Designing a minibinder against a peptide-methionine (R)-S-oxide reductase

A binder at this site has to cover aromatic side chains that lie among charged and polar groups, and it must compensate any of those groups that it cuts off from water. The target is peptide-methionine (R)-S-oxide reductase from Hymenobacteraceae, and the site consists mostly of strands and loops rich in arginine and histidine. The structures and outcomes described here all come from a structure prediction model, not from measurement, and real binding may differ.

Target sequence: MVRNQKIDPTERQQEEGLYTCSRCGEALFEASKKFEVGSGFPSFWEQVGENVQHQPLDTYGRHRIQLLCHQCKQHLGHLFQDGRTPISVRYCINADAIKLQPE

Starting minibinder, 93 residues: NLHALVPFSTDQKKREVIIDVDLPADLLPPLRKDGTATVTALMYRKGENEIIAMRSVIVKKPPGSKVLRVKEKFKVGKVDPSKIDEVELLVNN

Backbone model:
């Protein structure tokens, strides 16, 4: 499945702008760090500063790293291993948790 | 945060996951000042750690209620609803 629900099609390609926390407005990801993975989630390989908190999540037999906004603690998504990125991880983000701010 | 596996149904034509559950209020994190909670549905294929669909809604808990009623339809876009085998609700405020 491929889905990219948060991108406004009238803006330039996902290489411009800043994705912010939908709850508190904290800067989370630069649009230039977004890449397509075919899953329909917004995916990034780098956060802004240290504005995304990583927290283990071990419920129901699954072992994940959940991602939270450092400022307001909104759940953003999960971190997965992905050899396609320069840092070997992928920030897999809930489109409902972020907003694209134009330049 | 509260995490709960929940029963669900699907609507193939509308491409929705349908949840109608009550979550015990005493297990919730503190609500936001306006009495609301963010409820995220994490949707999985059987036996896999990776989420195949993920959506959120804002739900209000009436003052004094012993439960948070989550009666919501979650659009799953291009995901085939028949591929979803488990739904975990996360309440994160």
């Amino acid at each position: 499945m491929v889905r990219n629900q948060k991108i406004d099609p009238t803006e330039r390609q996902q290489e411009e702008g800043l994705y912010t926390c939908s709850r508190c407005g904290e800067a989370l990801f630069e649009a230039s760090k977004k890449f397509e993975v075919g899953s329909g989630f917004p995916s990034f390989w780098e956060q802004v500063g240290e504005n995304v908190q990583h927290q283990p999540l071990d419920t129901y037999g699954r072992h994940r790293i959940q991602l939270l906004c450092h400022q307001c603690k909104q759940h953003l998504g999960h971190l997965f291993q992905d050899g396609r990125t320069p840092i070997s991880v992928r920030y897999c983000i809930n489109a409902d948790a972020i907003k694209l701010q134009p330049e | 945060n509260l995490h709960a596996l929940v029963p669900f149904s699907t609507d193939q034509k509308k491409r929705e996951v349908i949840i109608d559950v009550d979550l015990p209020a005493d297990l919730l994190p503190p609500l936001r000042k306006d009495g609301t909670a963010t409820v995220t549905a994490l949707m999985y294929r059987k036996g896999e750690n990776e989420i195949i669909a993920m959506r959120s809604v804002i739900v209000k808990k009436p003052p004094g209620s012993k439960v948070l009623r989550v009666k919501e339809k979650f659009k799953v876009g291009k995901v085939d609803p028949s591929k979803i085998d488990e739904v975990e609700l996360l309440v994160n405020n």

At the start, binder H3 and L5 make backbone hydrogen bonds to target Y60. Binder E86, E88 and E50 form salt bridges with target R62, R64 and R90, respectively, and binder R55 pairs with target D96. Binder M54 rests against target F41, G77, I93 and N94. Each mutant is made from, and compared with, the best design so far, called the reference.

The first mutation, Y44D, replaces a binder strand tyrosine that lies against target R62 and R64 and hydrogen bonds to R64. It is predicted to weaken binding greatly, and the model finds no reliable pose. Although an acid might seem suited to arginines, aspartate probably lacks the reach and broad surface of the ring.

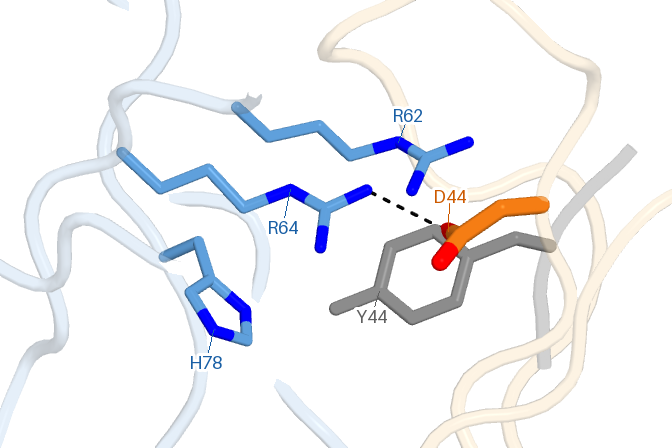
Y44D near target R62, R64 and H78, with the old side chain gray, the new one orange and target residues blue. Only one of the repeated predictions is pictured each time, with dashes for its possible hydrogen bonds; the discussion ignores those that don't recur across predictions.

E50Y changes a binder loop glutamate that touches target F80 and forms a salt bridge with target R90. The mutant is far inferior by the score, and its placement is uncertain. An aromatic ring near F80 apparently cannot make up for the lost charge pair.

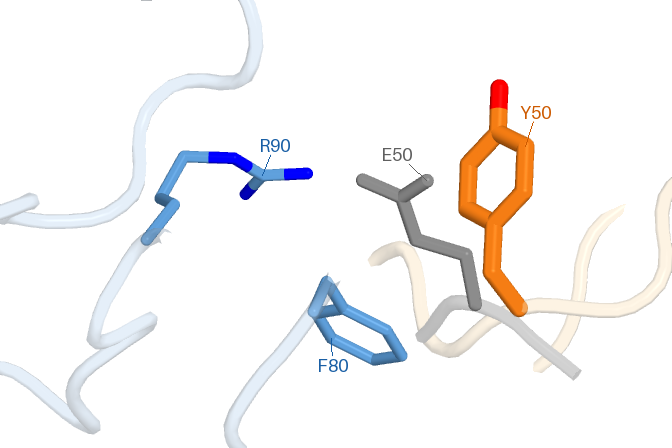
E50Y, overlaid on the reference pose, with target F80 and R90.

Next along that loop, I51W replaces an isoleucine resting on target F41. Binding is predicted to weaken. The tryptophan reaches target F41, F80 and C92, but binder S56 loses its backbone hydrogen bond to target D96, while binder N92 loses its backbone bond to target R23 and its packing against Q74. The bulky ring may gain local contact by displacing other parts of the binder.

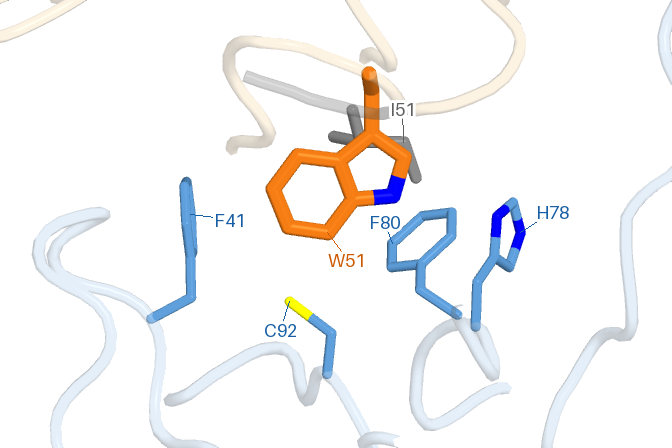
I51W with target F41, H78, F80 and C92.

A4Y enlarges a residue in the binder's first strand that only grazes target Y60. This mutant is inferior by the score and has no dependable pose. The tyrosine might disturb the backbone bonds of its neighbours, binder H3 and L5.

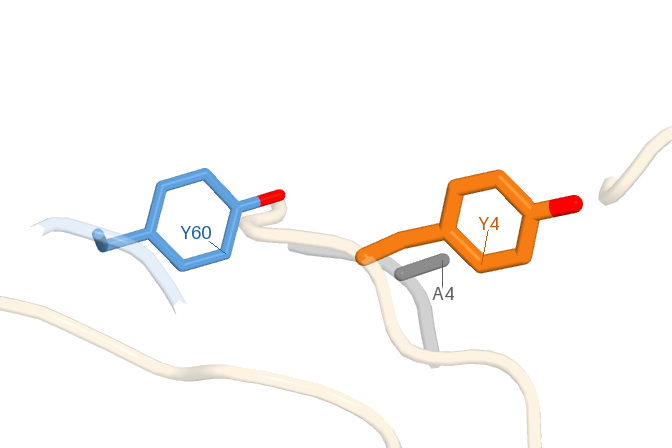
A4Y beside target Y60.

L5I and Y44E come together, changing the leucine that contacts target Y60 and the tyrosine that lies on target R62 and R64. The pair is predicted to weaken binding sharply, with no clear docking. Neither mutation is isolated, but the result fits the idea that an acid cannot replace the ring at binder position 44.

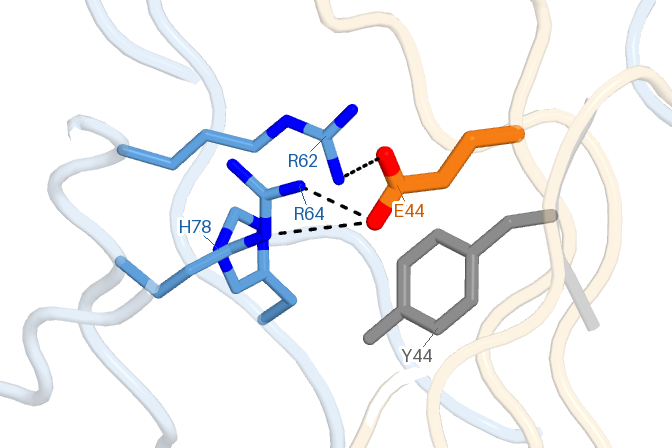
Y44E with target R62, R64 and H78.

L90I swaps a binder strand leucine, which touches target H75, for its isomer. By the score, the mutant is inferior. Isoleucine still meets H75, but binder N92 loses its packing there and its backbone bond to target R23. Branching closer to the backbone may shift the end of this strand.

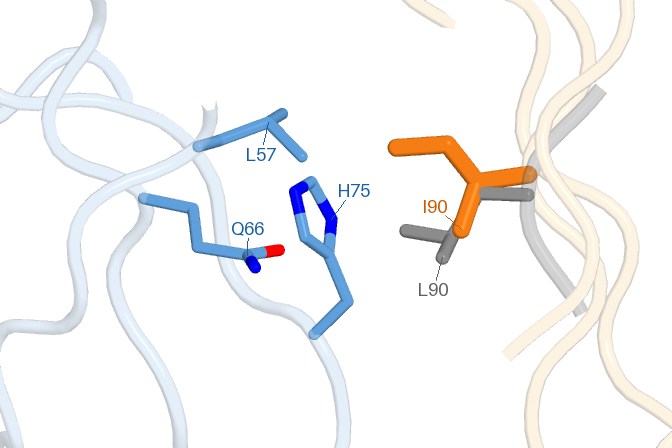
L90I with target L57, Q66 and H75.

T38W and E86Q alter a binder threonine that brushes target R23 and the glutamate paired with target R62. Predicted binding is essentially unchanged, so neither is kept. The tryptophan lies against target Q74, D96 and A97, and the glutamine hydrogen bonds to R62, while binder N92 loses its backbone bond to R23. Gains and losses may cancel.

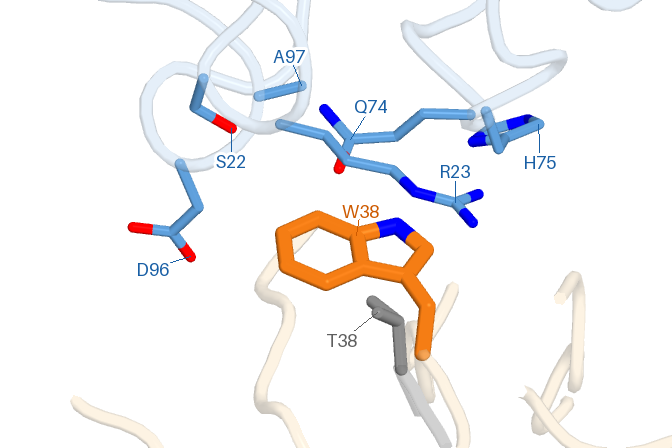
T38W with target R23, Q74, D96, A97 and their neighbours.

V76Q changes a binder loop valine that has no lasting contact with the target. The result is far inferior by the score, and the model cannot place it reliably. Interface contacts do not explain this; the valine may support the binder's own fold.

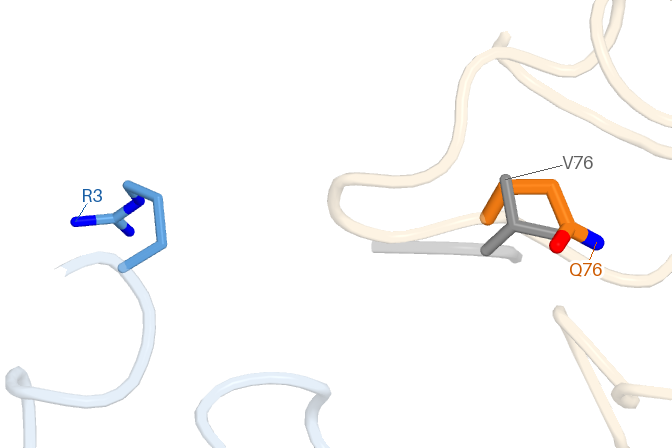
V76Q with target R3.

A53E and V79E add acids at a binder strand position that skims target F41 and a loop position with no steady partner. Together they are predicted to weaken binding, and the pose is unresolved. Charge may be unwelcome at either formerly nonpolar position, but the effects cannot be separated.

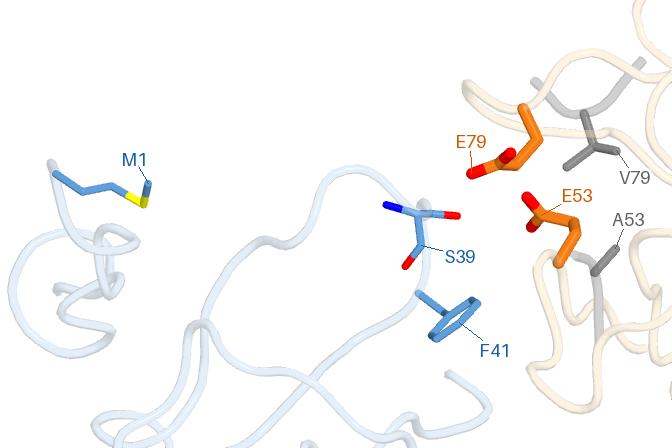
A53E and V79E with target M1, S39 and F41.

E48L replaces a binder loop glutamate that makes a backbone hydrogen bond to target R62. It is predicted to weaken binding severely, leaving no trustworthy pose. A backbone bond alone does not explain such sensitivity. The acid may help shape the loop or complement the target's positive charge from a distance.

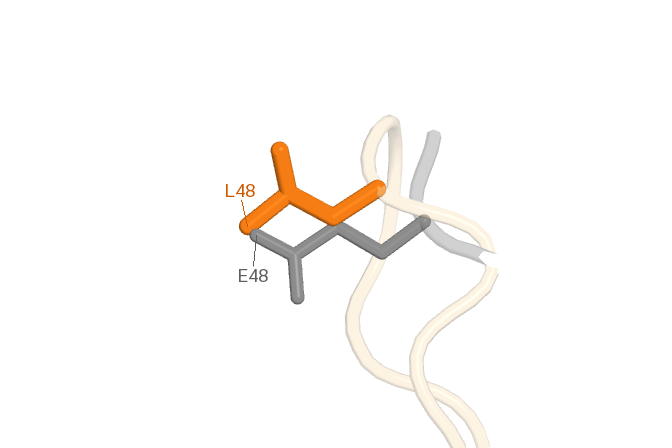
E48L overlaid on the reference pose, with no target residue close enough to draw.

E86W, combined with L90I, changes the binder's salt bridge partner for target R62 and the leucine against target H75. This mutant is far inferior by the score and lacks a settled pose. Since L90I alone costs less, tryptophan probably adds to the loss by putting bulk where R62 had a polar partner.

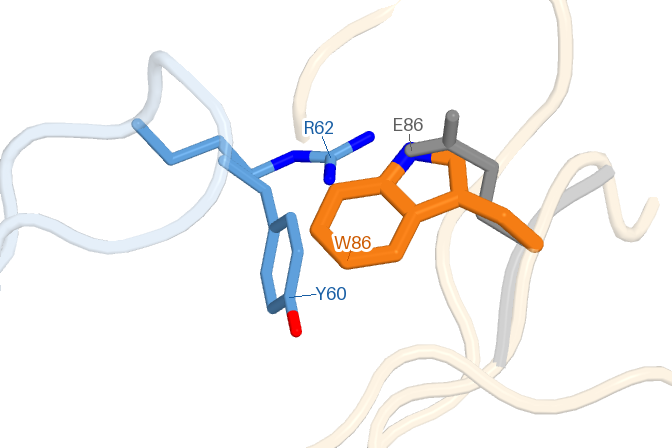
E86W, overlaid on the reference pose, with target Y60 and R62.

I52V and S56M share a binder strand. The isoleucine scarcely reaches target F41, while the serine hydrogen bonds to target N94 and makes a backbone bond to target D96. The pair is predicted to strengthen binding, and both mutations enter the new reference. Methionine gives up the N94 bond, keeps the backbone bond and settles against target Q74 and D96; binder M54 also gains contact with target C92. Valine remains marginal at F41, so the methionine's added packing is the likelier cause, though no mutant isolates it.

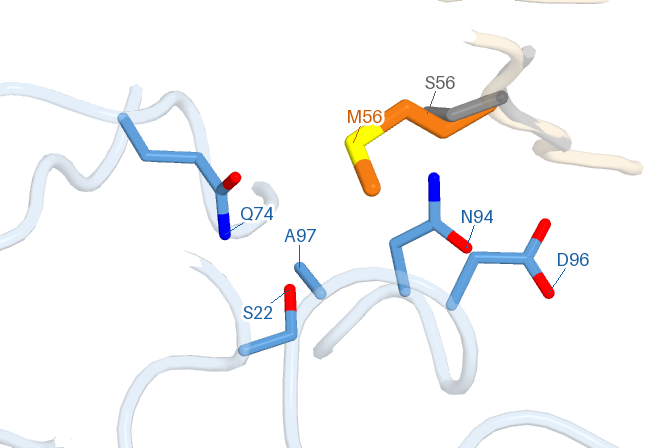
S56M with target S22, Q74, N94, D96 and A97.

L5F puts a ring in place of the binder leucine that leans on target Y60 and makes a backbone bond to it. Against the new reference, it is far inferior by the score. No reliable pose emerges, perhaps because the larger, stiffer side chain does not fit while the backbones stay paired.

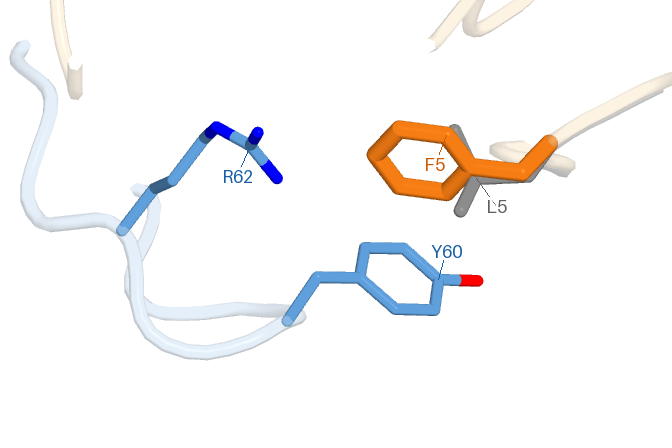
L5F with target Y60 and R62.

E88R reverses the charge of a binder strand residue that hydrogen bonds to target T59, touches Y60 and forms a salt bridge with R64. Binding is predicted to weaken greatly, and the docking becomes uncertain. The likely cause is that attraction to R64 turns into repulsion.

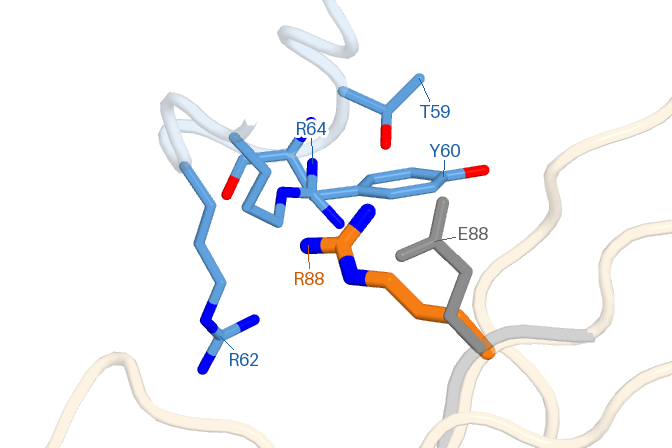
E88R, overlaid on the reference pose, with target T59, Y60, R62 and R64.

E48Q and A53V neutralize the binder glutamate that has a backbone bond to target R62 and enlarge the alanine near target F41. The combination is far inferior by the score, with no convincing pose. Loss of the acid would agree with E48L, but crowding at binder position 53 could also contribute.

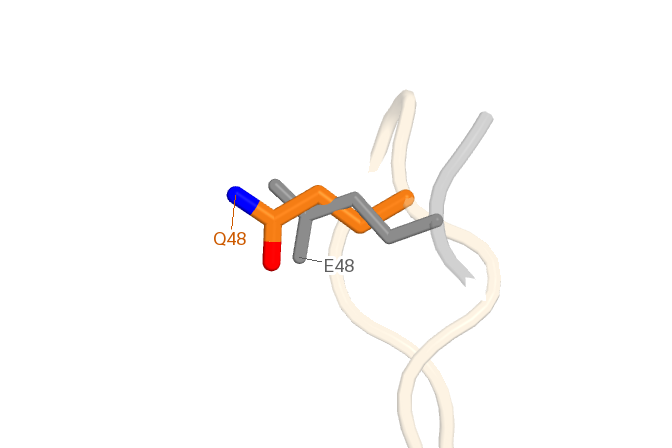
E48Q overlaid on the reference pose, with no target residue near enough to show.

I51P changes the binder loop isoleucine, which in the current reference rests on target H78. It is predicted to strengthen binding greatly and is carried into the reference. Proline contacts both H78 and target F80, while binder L42 gains packing against H78 and binder R55 against target D96. Its compact ring probably holds the loop in a shape that seats the neighbouring strands, whereas tryptophan here cost contacts elsewhere.

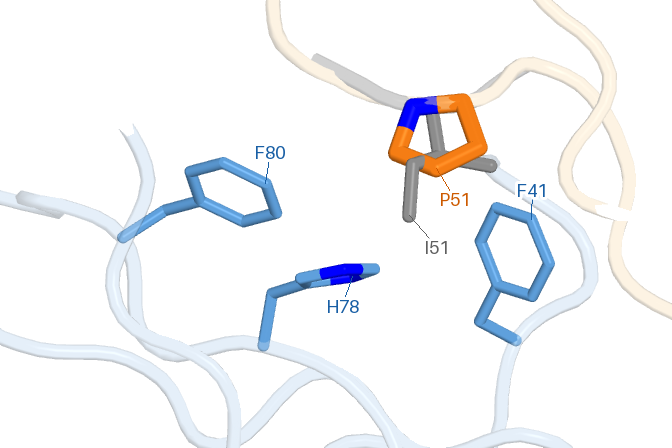
I51P with target F41, H78 and F80.

E48D shortens the binder loop acid that makes a backbone bond to target R62. The mutant is level with the reference by the score and is not kept. Aspartate preserves the bond. Set beside the leucine and glutamine mutants, this suggests that negative charge matters more here than length.

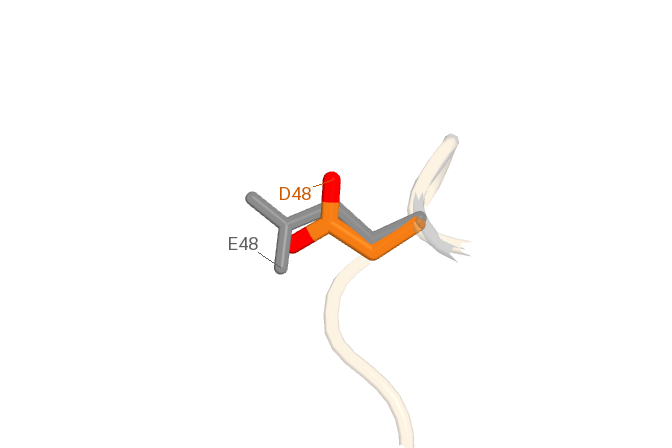
E48D, with no target residue close enough to draw.

The best design carries I51P, I52V and S56M. It is far superior to the start by the score, and its interface is predicted with confidence.

Final sequence: NLHALVPFSTDQKKREVIIDVDLPADLLPPLRKDGTATVTALMYRKGENEPVAMRMVIVKKPPGSKVLRVKEKFKVGKVDPSKIDEVELLVNN

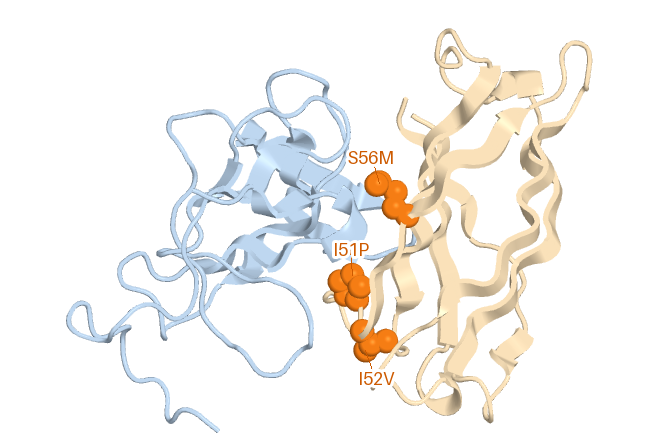
The final complex, with the target pale blue, the binder pale orange and the side chains changed by I51P, I52V and S56M as orange spheres.

The predictions favor a binder that meets this target's arginines with both acids and an aromatic ring: E50 for target R90, E88 for target R64, and Y44 across target R62 and R64. Binder position 48 appears to need an acid of either length, and position 86 a polar partner for R62. Backbone bonds from binder H3 and L5 to target Y60, and from binder N92 to target R23, accompany these side chain contacts, with leucine preferred at binder positions 5 and 90.

For packing, the predictions favor proline at binder position 51 against target H78 and F80, binder M54 against target F41 and C92, and binder M56, tested only together with V52, against target Q74 and D96. They argue against trading binder Y44 for an acid, removing the acids at binder positions 48, 50 and 88, or placing large aromatics at 4, 5, 51 and probably 86. Nonpolar binder residues with little or no target contact, V76 especially, also seem best left nonpolar.